Student: The target is an unannotated bacterial protein: MADPIIPVVLWRPHCPFCRMLFSGIEQHGLKVELRNIWEDDEARTLLNQRIGSETVPSVLVGDEILVNPSITELMAVMREANK

The starting antibody Fv, numbered sequentially along each chain, is: VH: EVQLVESGGGLVQPGGSLRLSCAASGFTFSINAMNWVRQAPGKGLEWVGEILIKIVGYTTHYAESVKGRFTISRDDSKNSLYLQMNSLKTEDTAVYYCARLEEGIGDDGSNNVSFDPWGQGTTVTVSS VL: DIVMTQTPLSLSVTPGQPASISCKSSQSLLDDMGHTYLNWVLQKPGQSPQRLIYEVSNRASGVPDRFSGSGSGTDFTLKISRVEAEDVGVYYCMQALGPITFGQGTKLEIK

In silico complex, binder last:
């Protein structure tokens, strides 16, 4: 049996869509890892490499990356990835 | 009804300390970023700082004018927001408001990022 | 910090006449998702501030349709088509793209 995938949320301060996603994550009790791209050069570089921009929130789910997902979209991708 | 009520204001000497409280009701406090905004007598509104929610470790940000002197905290189990003010200066004299940052995407795709509600304010006077 | 500049700072209007308030930001308030984070806030005499307009042109609940907002980028306008006595107060523009900042305020009076 495989362990559940922990999504990695790439975010920055003063990001309205980041705060909305955080509210959804908190409300649904999801376990996530957070990486602040303004304090974490490795995360910032990874984001630029994967999507060609610094658009946040962006969520890594295994090998996939979601750009500005809703909480509903994130949960759907997580359900599929954890099959 | 959605409501915010500040308390703890008063008269304090320069260099002193004061702790303000803000009691929230009528909404899910734990999923909302909370803010302090102040207004000096006869002056405009000045943002003081914010505190985010638990998943981001209650991250805080402050206006440069208060950084290092003021500390924002919250207690989600008590639906309460706090402002610890240290090393007070006469220019800190103001009415202090707490405000909820309300956020949402409307049916027309607009993004609401605004303060609603605001509390009624509590007055801090820093004077010799 | 993003500087918000309002003009005029004071406005005296005959009841029933229009009013217009300008707000200019030191940088664009447009994000990379296509949203513009410009709000208008009203503080009536002796009251706490209250939300008026969010994202440039959207009226908050309970705000009469005589209030309208417009603009883009760095230049924004609040208009009141027919000023009423209850509209007196100080109007602030506010940006929420970065750390919150307010304009200086525009005091609206009835003459």
């Amino acid at each position: 049996m495989a362990d559940p995938i922990i999504p990695v949320v790439l975010w920055r301060p003063h990001c309205p869509f980041c705060r909305m996603l955080f509210s959804g994550i908190e409300q649904h009790g999801l376990k996530v890892e957070l990486r602040n791209i303004w304090e974490d050069d490795e995360a910032r570089t990874l984001l630029n490499q994967r999507i060609g921009s610094e658009t946040v929130p962006s969520v890594l789910v295994g090998d996939e990356i979601l750009v500005n997902p809703s909480i509903t979209e994130l949960m759907a991708v997580m359900r599929e990835a954890n099959k | 009804e959605v409501q915010l009520v500040e308390s703890g204001g008063g008269l304090v000497q320069p260099g002193g300390s004061l702790r303000l409280s803000c009691a929230a009701s009528g909404f899910t406090f734990s999923i909302n970023a909370m803010n302090w905004v102040r207004q000096a007598p006869g002056k405009g509104l000045e943002w003081v700082g914010e505190i985010l929610i638990k998943i981001v470790g209650y991250t805080t940000h402050y206006a440069e004018s208060v950084k290092g002197r003021f500390t924002i905290s919250r207690d989600d189990s008590k639906n309460s927001l706090y402002l610890q003010m240290n090393s007070l200066k006469t220019e800190d004299t103001a009415v202090y408001y707490c405000a909820r940052l309300e956020e949402g995407i409307g049916d027309d795709g607009s993004n609401n990022v605004s303060f609603d509600p605001w509390g009624q304010g509590t007055t801090v006077t820093v004077s010799s | 910090d993003i500087v918000m500049t309002q003009t005029p700072l004071s406005l005296s209007v005959t009841p029933g006449q229009p009013a217009s308030i300008s707000c200019k930001s030191s940088q664009s308030l447009l994000d990379d998702m296509g949203h513009t984070y410009l709000n208008w806030v009203l503080q009536k005499p002796g009251q706490s501030p209250q939300r008026l307009i969010y994202e440039v042109s959207n009226r908050a609940s309970g705000v009469p349709d005589r209030f309208s907002g417009s603009g883009s980028g760095t230049d924004f306008t609040l208009k009141i088509s027919r000023v009423e006595a209850e509209d007196v107060g100080v109007y602030y523009c506010m940006q929420a793209l970065g750390p919150i900042t307010f304009g200086q305020g525009t005091k609206l009076e009835i003459k």

Tutor: All structures and binding outcomes here are computed predictions, and none has been measured.

Student: In the first trial, heavy-chain H:E103 lies against target R19 and M20, forming a salt bridge with R19. How does H:E103→I affect the bound state?

Tutor: It is predicted to be destabilised. Isoleucine touches both residues but cannot pair with the arginine's charge. H:E50 forms a salt bridge with R19 instead, apparently without making up the loss.

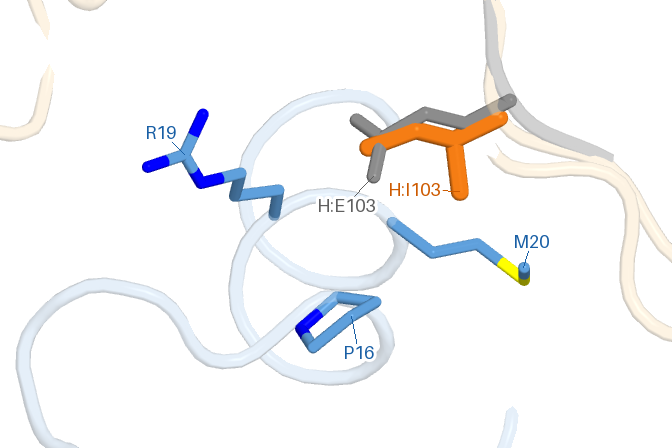
H:E103→I, with the old side chain gray, the new one orange, and target P16, R19 and M20 blue. Each close-up shows one of several predicted models, with close polar atoms joined by dashes; only those that persist from model to model count as bonds in the text.

Student: H:G104 only grazes target M20. What does H:G104→S do to predicted affinity?

Tutor: It leaves it about unchanged. Serine also just brushes M20, probably too lightly to matter. Elsewhere, H:N111 gains contact with target F17 and H:E103 loses M20.

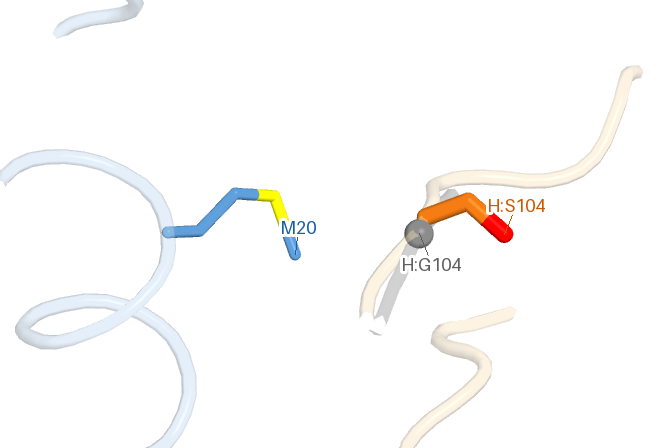
H:G104→S beside target M20.

Student: H:I31 rests on target S23 and E26, its backbone hydrogen-bonding to S23. Would H:I31→L improve on the parent, our best design so far?

Tutor: Yes, a predicted improvement, and it becomes the parent. Leucine keeps the backbone bond and lies against target E26 and Q27. Branching farther from the backbone may suit this helix end better.

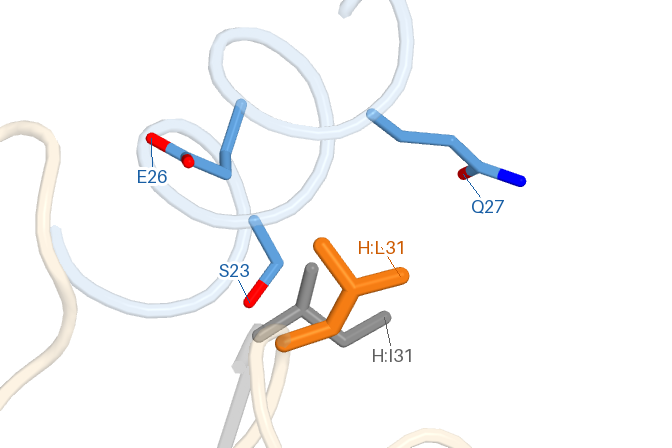
H:I31→L with target S23, E26 and Q27.

Student: H:I55 in CDR-H2 touches target F22, I25 and V32, with a backbone hydrogen bond to E26. After H:I55→F, does predicted binding go down?

Tutor: Yes, sharply. The ring touches the same residues and adds target L34, but the hydrogen bond disappears. In this pose, its bulk may displace the loop.

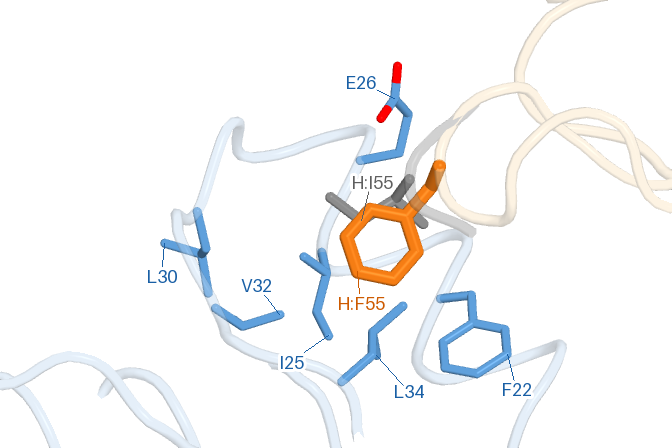
H:I55→F among target F22, I25, E26, V32 and L34.

Student: Light-chain L:Y37 sits against target P16. Does L:Y37→M give better affinity than the parent in the model?

Tutor: No, much poorer predicted affinity. Methionine still reaches P16, and H:N111 gains target F17, but L:D32 loses its hydrogen bond to target T55. In this arrangement, a flat ring may support the proline better than a flexible chain does.

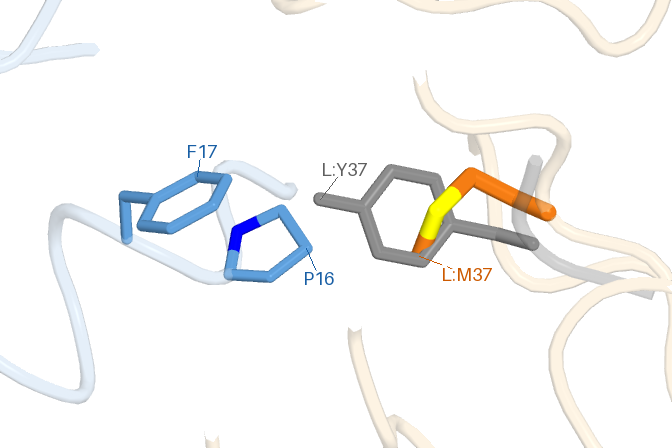
L:Y37→M near target P16 and F17.

Student: How does L:Y37→V, replacing that same tyrosine against P16, affect the bound state?

Tutor: It is strongly destabilised in the prediction. Valine makes no lasting target contact, probably because it is too short to fill the space beside P16 in this pose.

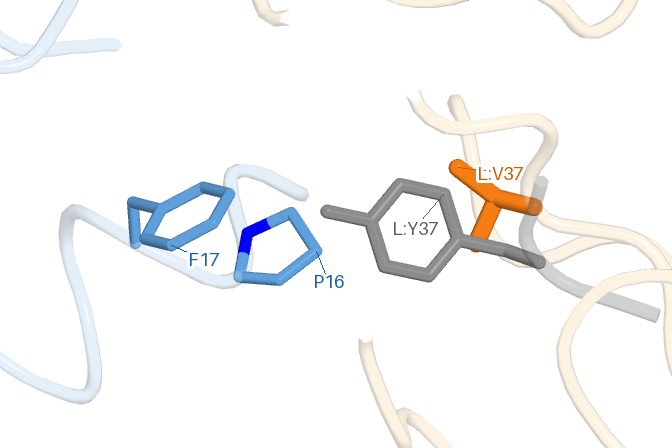
L:Y37→V near target P16 and F17.

Student: Back at H:I55, with its contacts to target F22, I25 and V32 and its bond to E26, what does H:I55→M do to modelled affinity?

Tutor: It raises it, and this variant becomes the parent. Methionine keeps only F22 and I25, and the binder shifts on the target. H:L31 leaves target S23, E26 and Q27 for a backbone hydrogen bond to R19, while H:L52 settles onto target W11 and P13. The flexible side chain may permit a better overall fit.

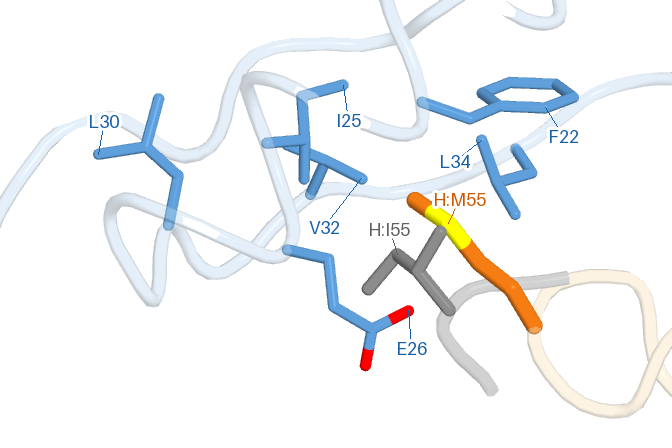
H:I55→M among target F22, I25, E26 and V32.

Student: L:A96 in CDR-L3 hydrogen-bonds through its backbone to target H14. Would L:A96→S improve on the parent?

Tutor: No, it is predicted to be a lateral change. Serine keeps the bond, which presumably depends little on which small side chain is present.

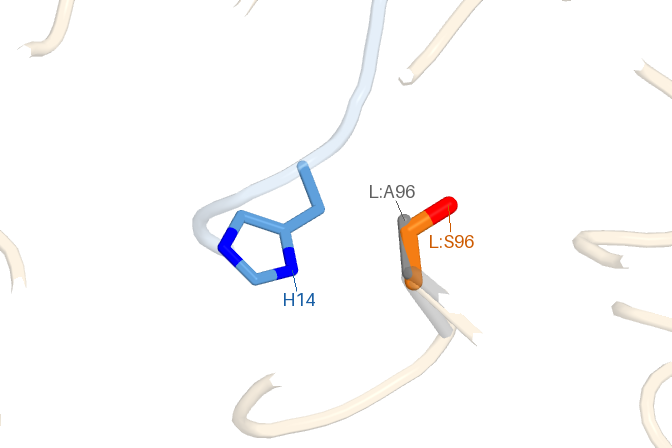
L:A96→S beside target H14.

Student: L:Y37 now hydrogen-bonds to target R12. After L:Y37→E, does predicted binding fall?

Tutor: No, it stays about level. Glutamate finds no stable partner on the target, despite the nearby arginine. The tyrosine seems to matter less in the shifted pose, where it no longer rests on P16.

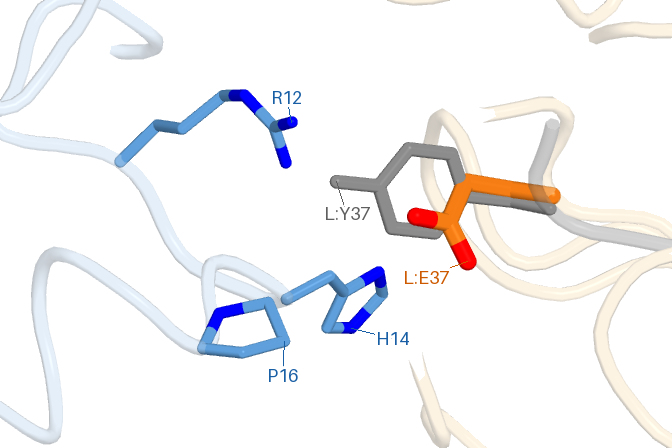
L:Y37→E with target R12, H14 and P16.

Student: H:N111 in CDR-H3 touches target P16. Does H:N111→F give better computed affinity than the parent?

Tutor: No, about equal. The ring covers both P16 and target F17. The contacts don't explain why that added hydrophobic packing brings no gain.

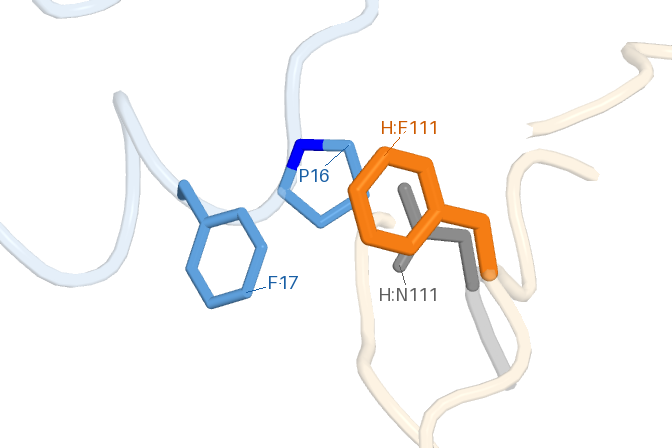
H:N111→F with target P16 and F17.

Student: L:D31 forms a salt bridge with target R12. What is the impact of L:D31→W on the bound state?

Tutor: It is greatly destabilised in the model. Tryptophan lies against target R12 and E54, without the charge pairing. H:E103 gains contact with target R19, but H:E103 and L:D32 lose hydrogen bonds to the target backbone at H14 and E54, respectively. The bulky ring probably disrupts a polar network.

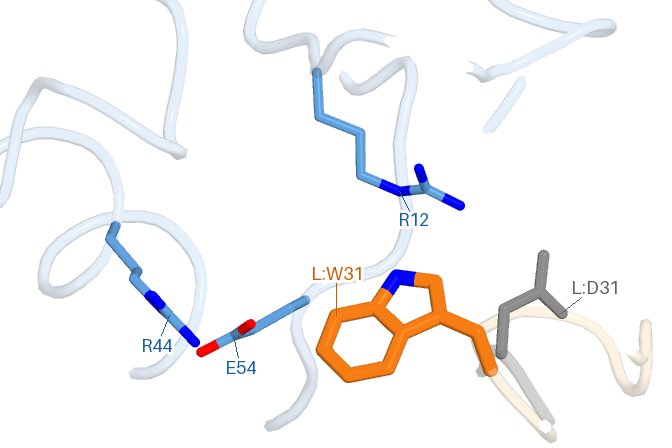
L:D31→W with target R12, R44 and E54.

Student: H:L31 bonds through its backbone to target R19, and H:M55 touches target F22 and I25. What do H:L31→D and H:M55→F together do to predicted affinity?

Tutor: They raise it, and both are carried forward. Aspartate keeps the backbone bond, while phenylalanine adds target E26 and L34 to F22 and I25. H:I53 and H:E103 now press against R19, the latter with a salt bridge. The shifted pose may accommodate the ring that fared badly earlier, and aspartate may suit the nearby arginine, but neither substitution can be credited alone.

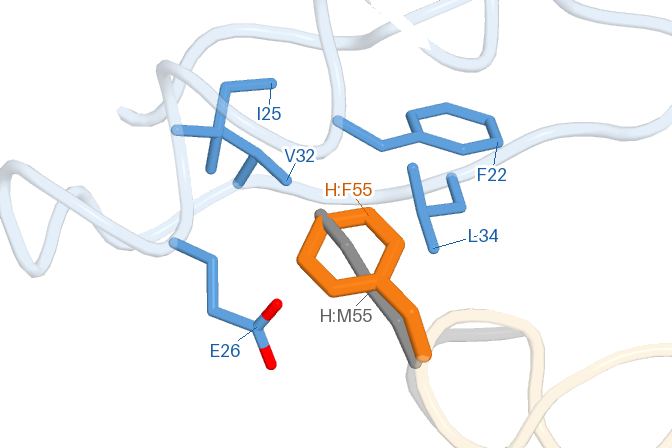
H:M55→F among target F22, I25, E26, V32 and L34.

Student: H:I105 nestles against target P16, F17 and M20. Would H:I105→L be a step up from the parent?

Tutor: No, a sideways move in the prediction. Leucine loses P16 but keeps F17 and M20, which may be enough hydrophobic cover.

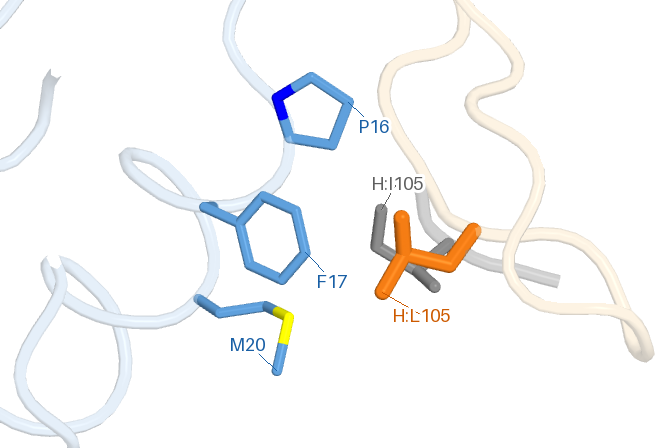
H:I105→L with target P16, F17 and M20.

Student: H:N111 still touches target P16. Does H:N111→D weaken modelled binding?

Tutor: No, it holds roughly steady. The similarly shaped aspartate keeps that contact, and its charge seems to matter little.

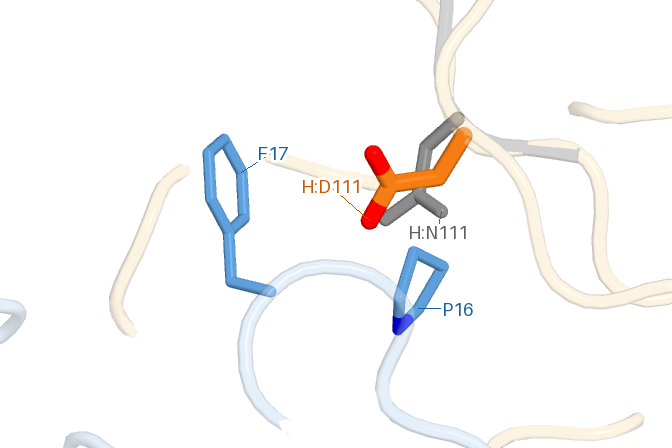
H:N111→D near target P16 and F17.

Student: H:L52 leans on target W11 and P13. Is H:L52→A expected to give better affinity than the parent?

Tutor: No, about the same. Alanine loses both contacts, but H:T59 now touches W11 and hydrogen-bonds to target E39, which may compensate.

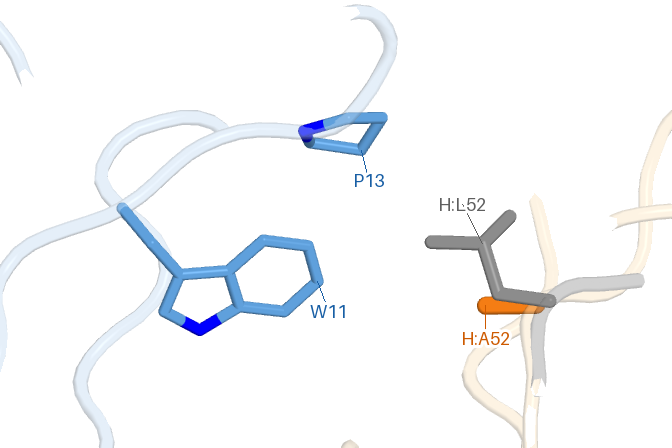
H:L52→A with target W11 and P13.

Student: How does H:N111→G, removing the side chain that meets target P16, affect the bound state?

Tutor: Its predicted stability is essentially unaltered. Glycine has no persistent target contact. L:Y37 trades its bond to target R12 for contact with P16, and L:D32 gains a hydrogen bond to the backbone of target T55. With phenylalanine and aspartate also tolerated, this position appears to contribute little.

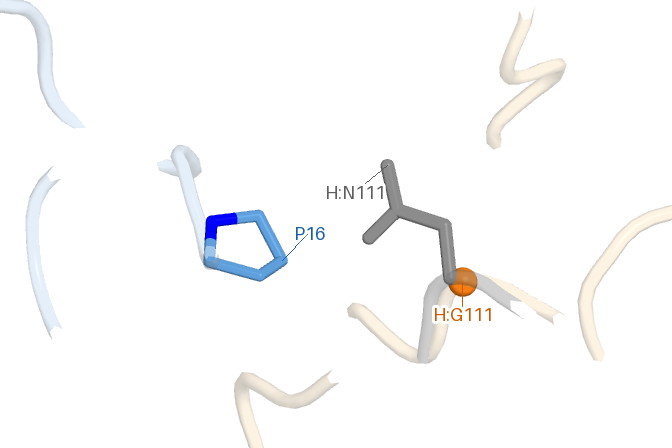
H:N111→G beside target P16.

Student: Which design comes out best overall?

Tutor: The one carrying H:I31→D and H:I55→F relative to the start. It is predicted to bind far better than the starting design, with a confidently modelled interface: VH: EVQLVESGGGLVQPGGSLRLSCAASGFTFSDNAMNWVRQAPGKGLEWVGEILIKFVGYTTHYAESVKGRFTISRDDSKNSLYLQMNSLKTEDTAVYYCARLEEGIGDDGSNNVSFDPWGQGTTVTVSS VL: DIVMTQTPLSLSVTPGQPASISCKSSQSLLDDMGHTYLNWVLQKPGQSPQRLIYEVSNRASGVPDRFSGSGSGTDFTLKISRVEAEDVGVYYCMQALGPITFGQGTKLEIK

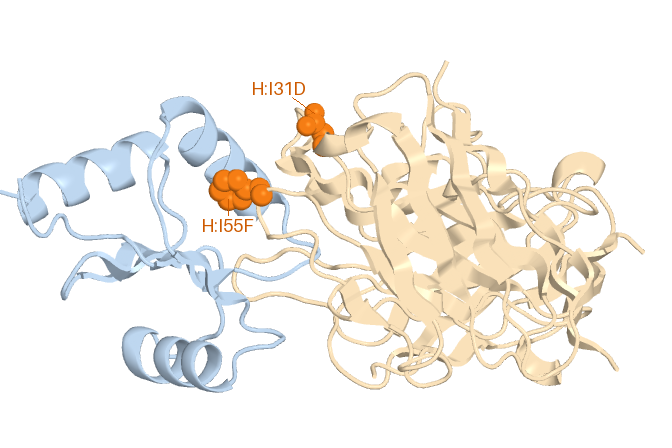
The whole final complex, with the target pale blue, the binder pale orange, and the changed side chains H:D31 and H:F55 as orange spheres.

Student: What does this target want from a binder?

Tutor: The predictions favor acidic partners for its arginines: L:D31 for R12 and H:E103 for R19. They also favor hydrophobic cover, with H:F55 on target F22, I25 and L34, and isoleucine or leucine at H:105 on F17 and M20. Target H14 receives hydrogen bonds from H:E50 and the CDR-L3 backbone, though no trial isolates their value.

Avoid replacing L:D31 or H:E103 with hydrophobic residues, and judge ring substitutions in context. Phenylalanine at H:55 is favored only in the shifted pose alongside H:D31, while L:Y37 is best kept when it rests on target P16. The changes tried at H:104, H:111, H:52 and L:96 make little predicted difference.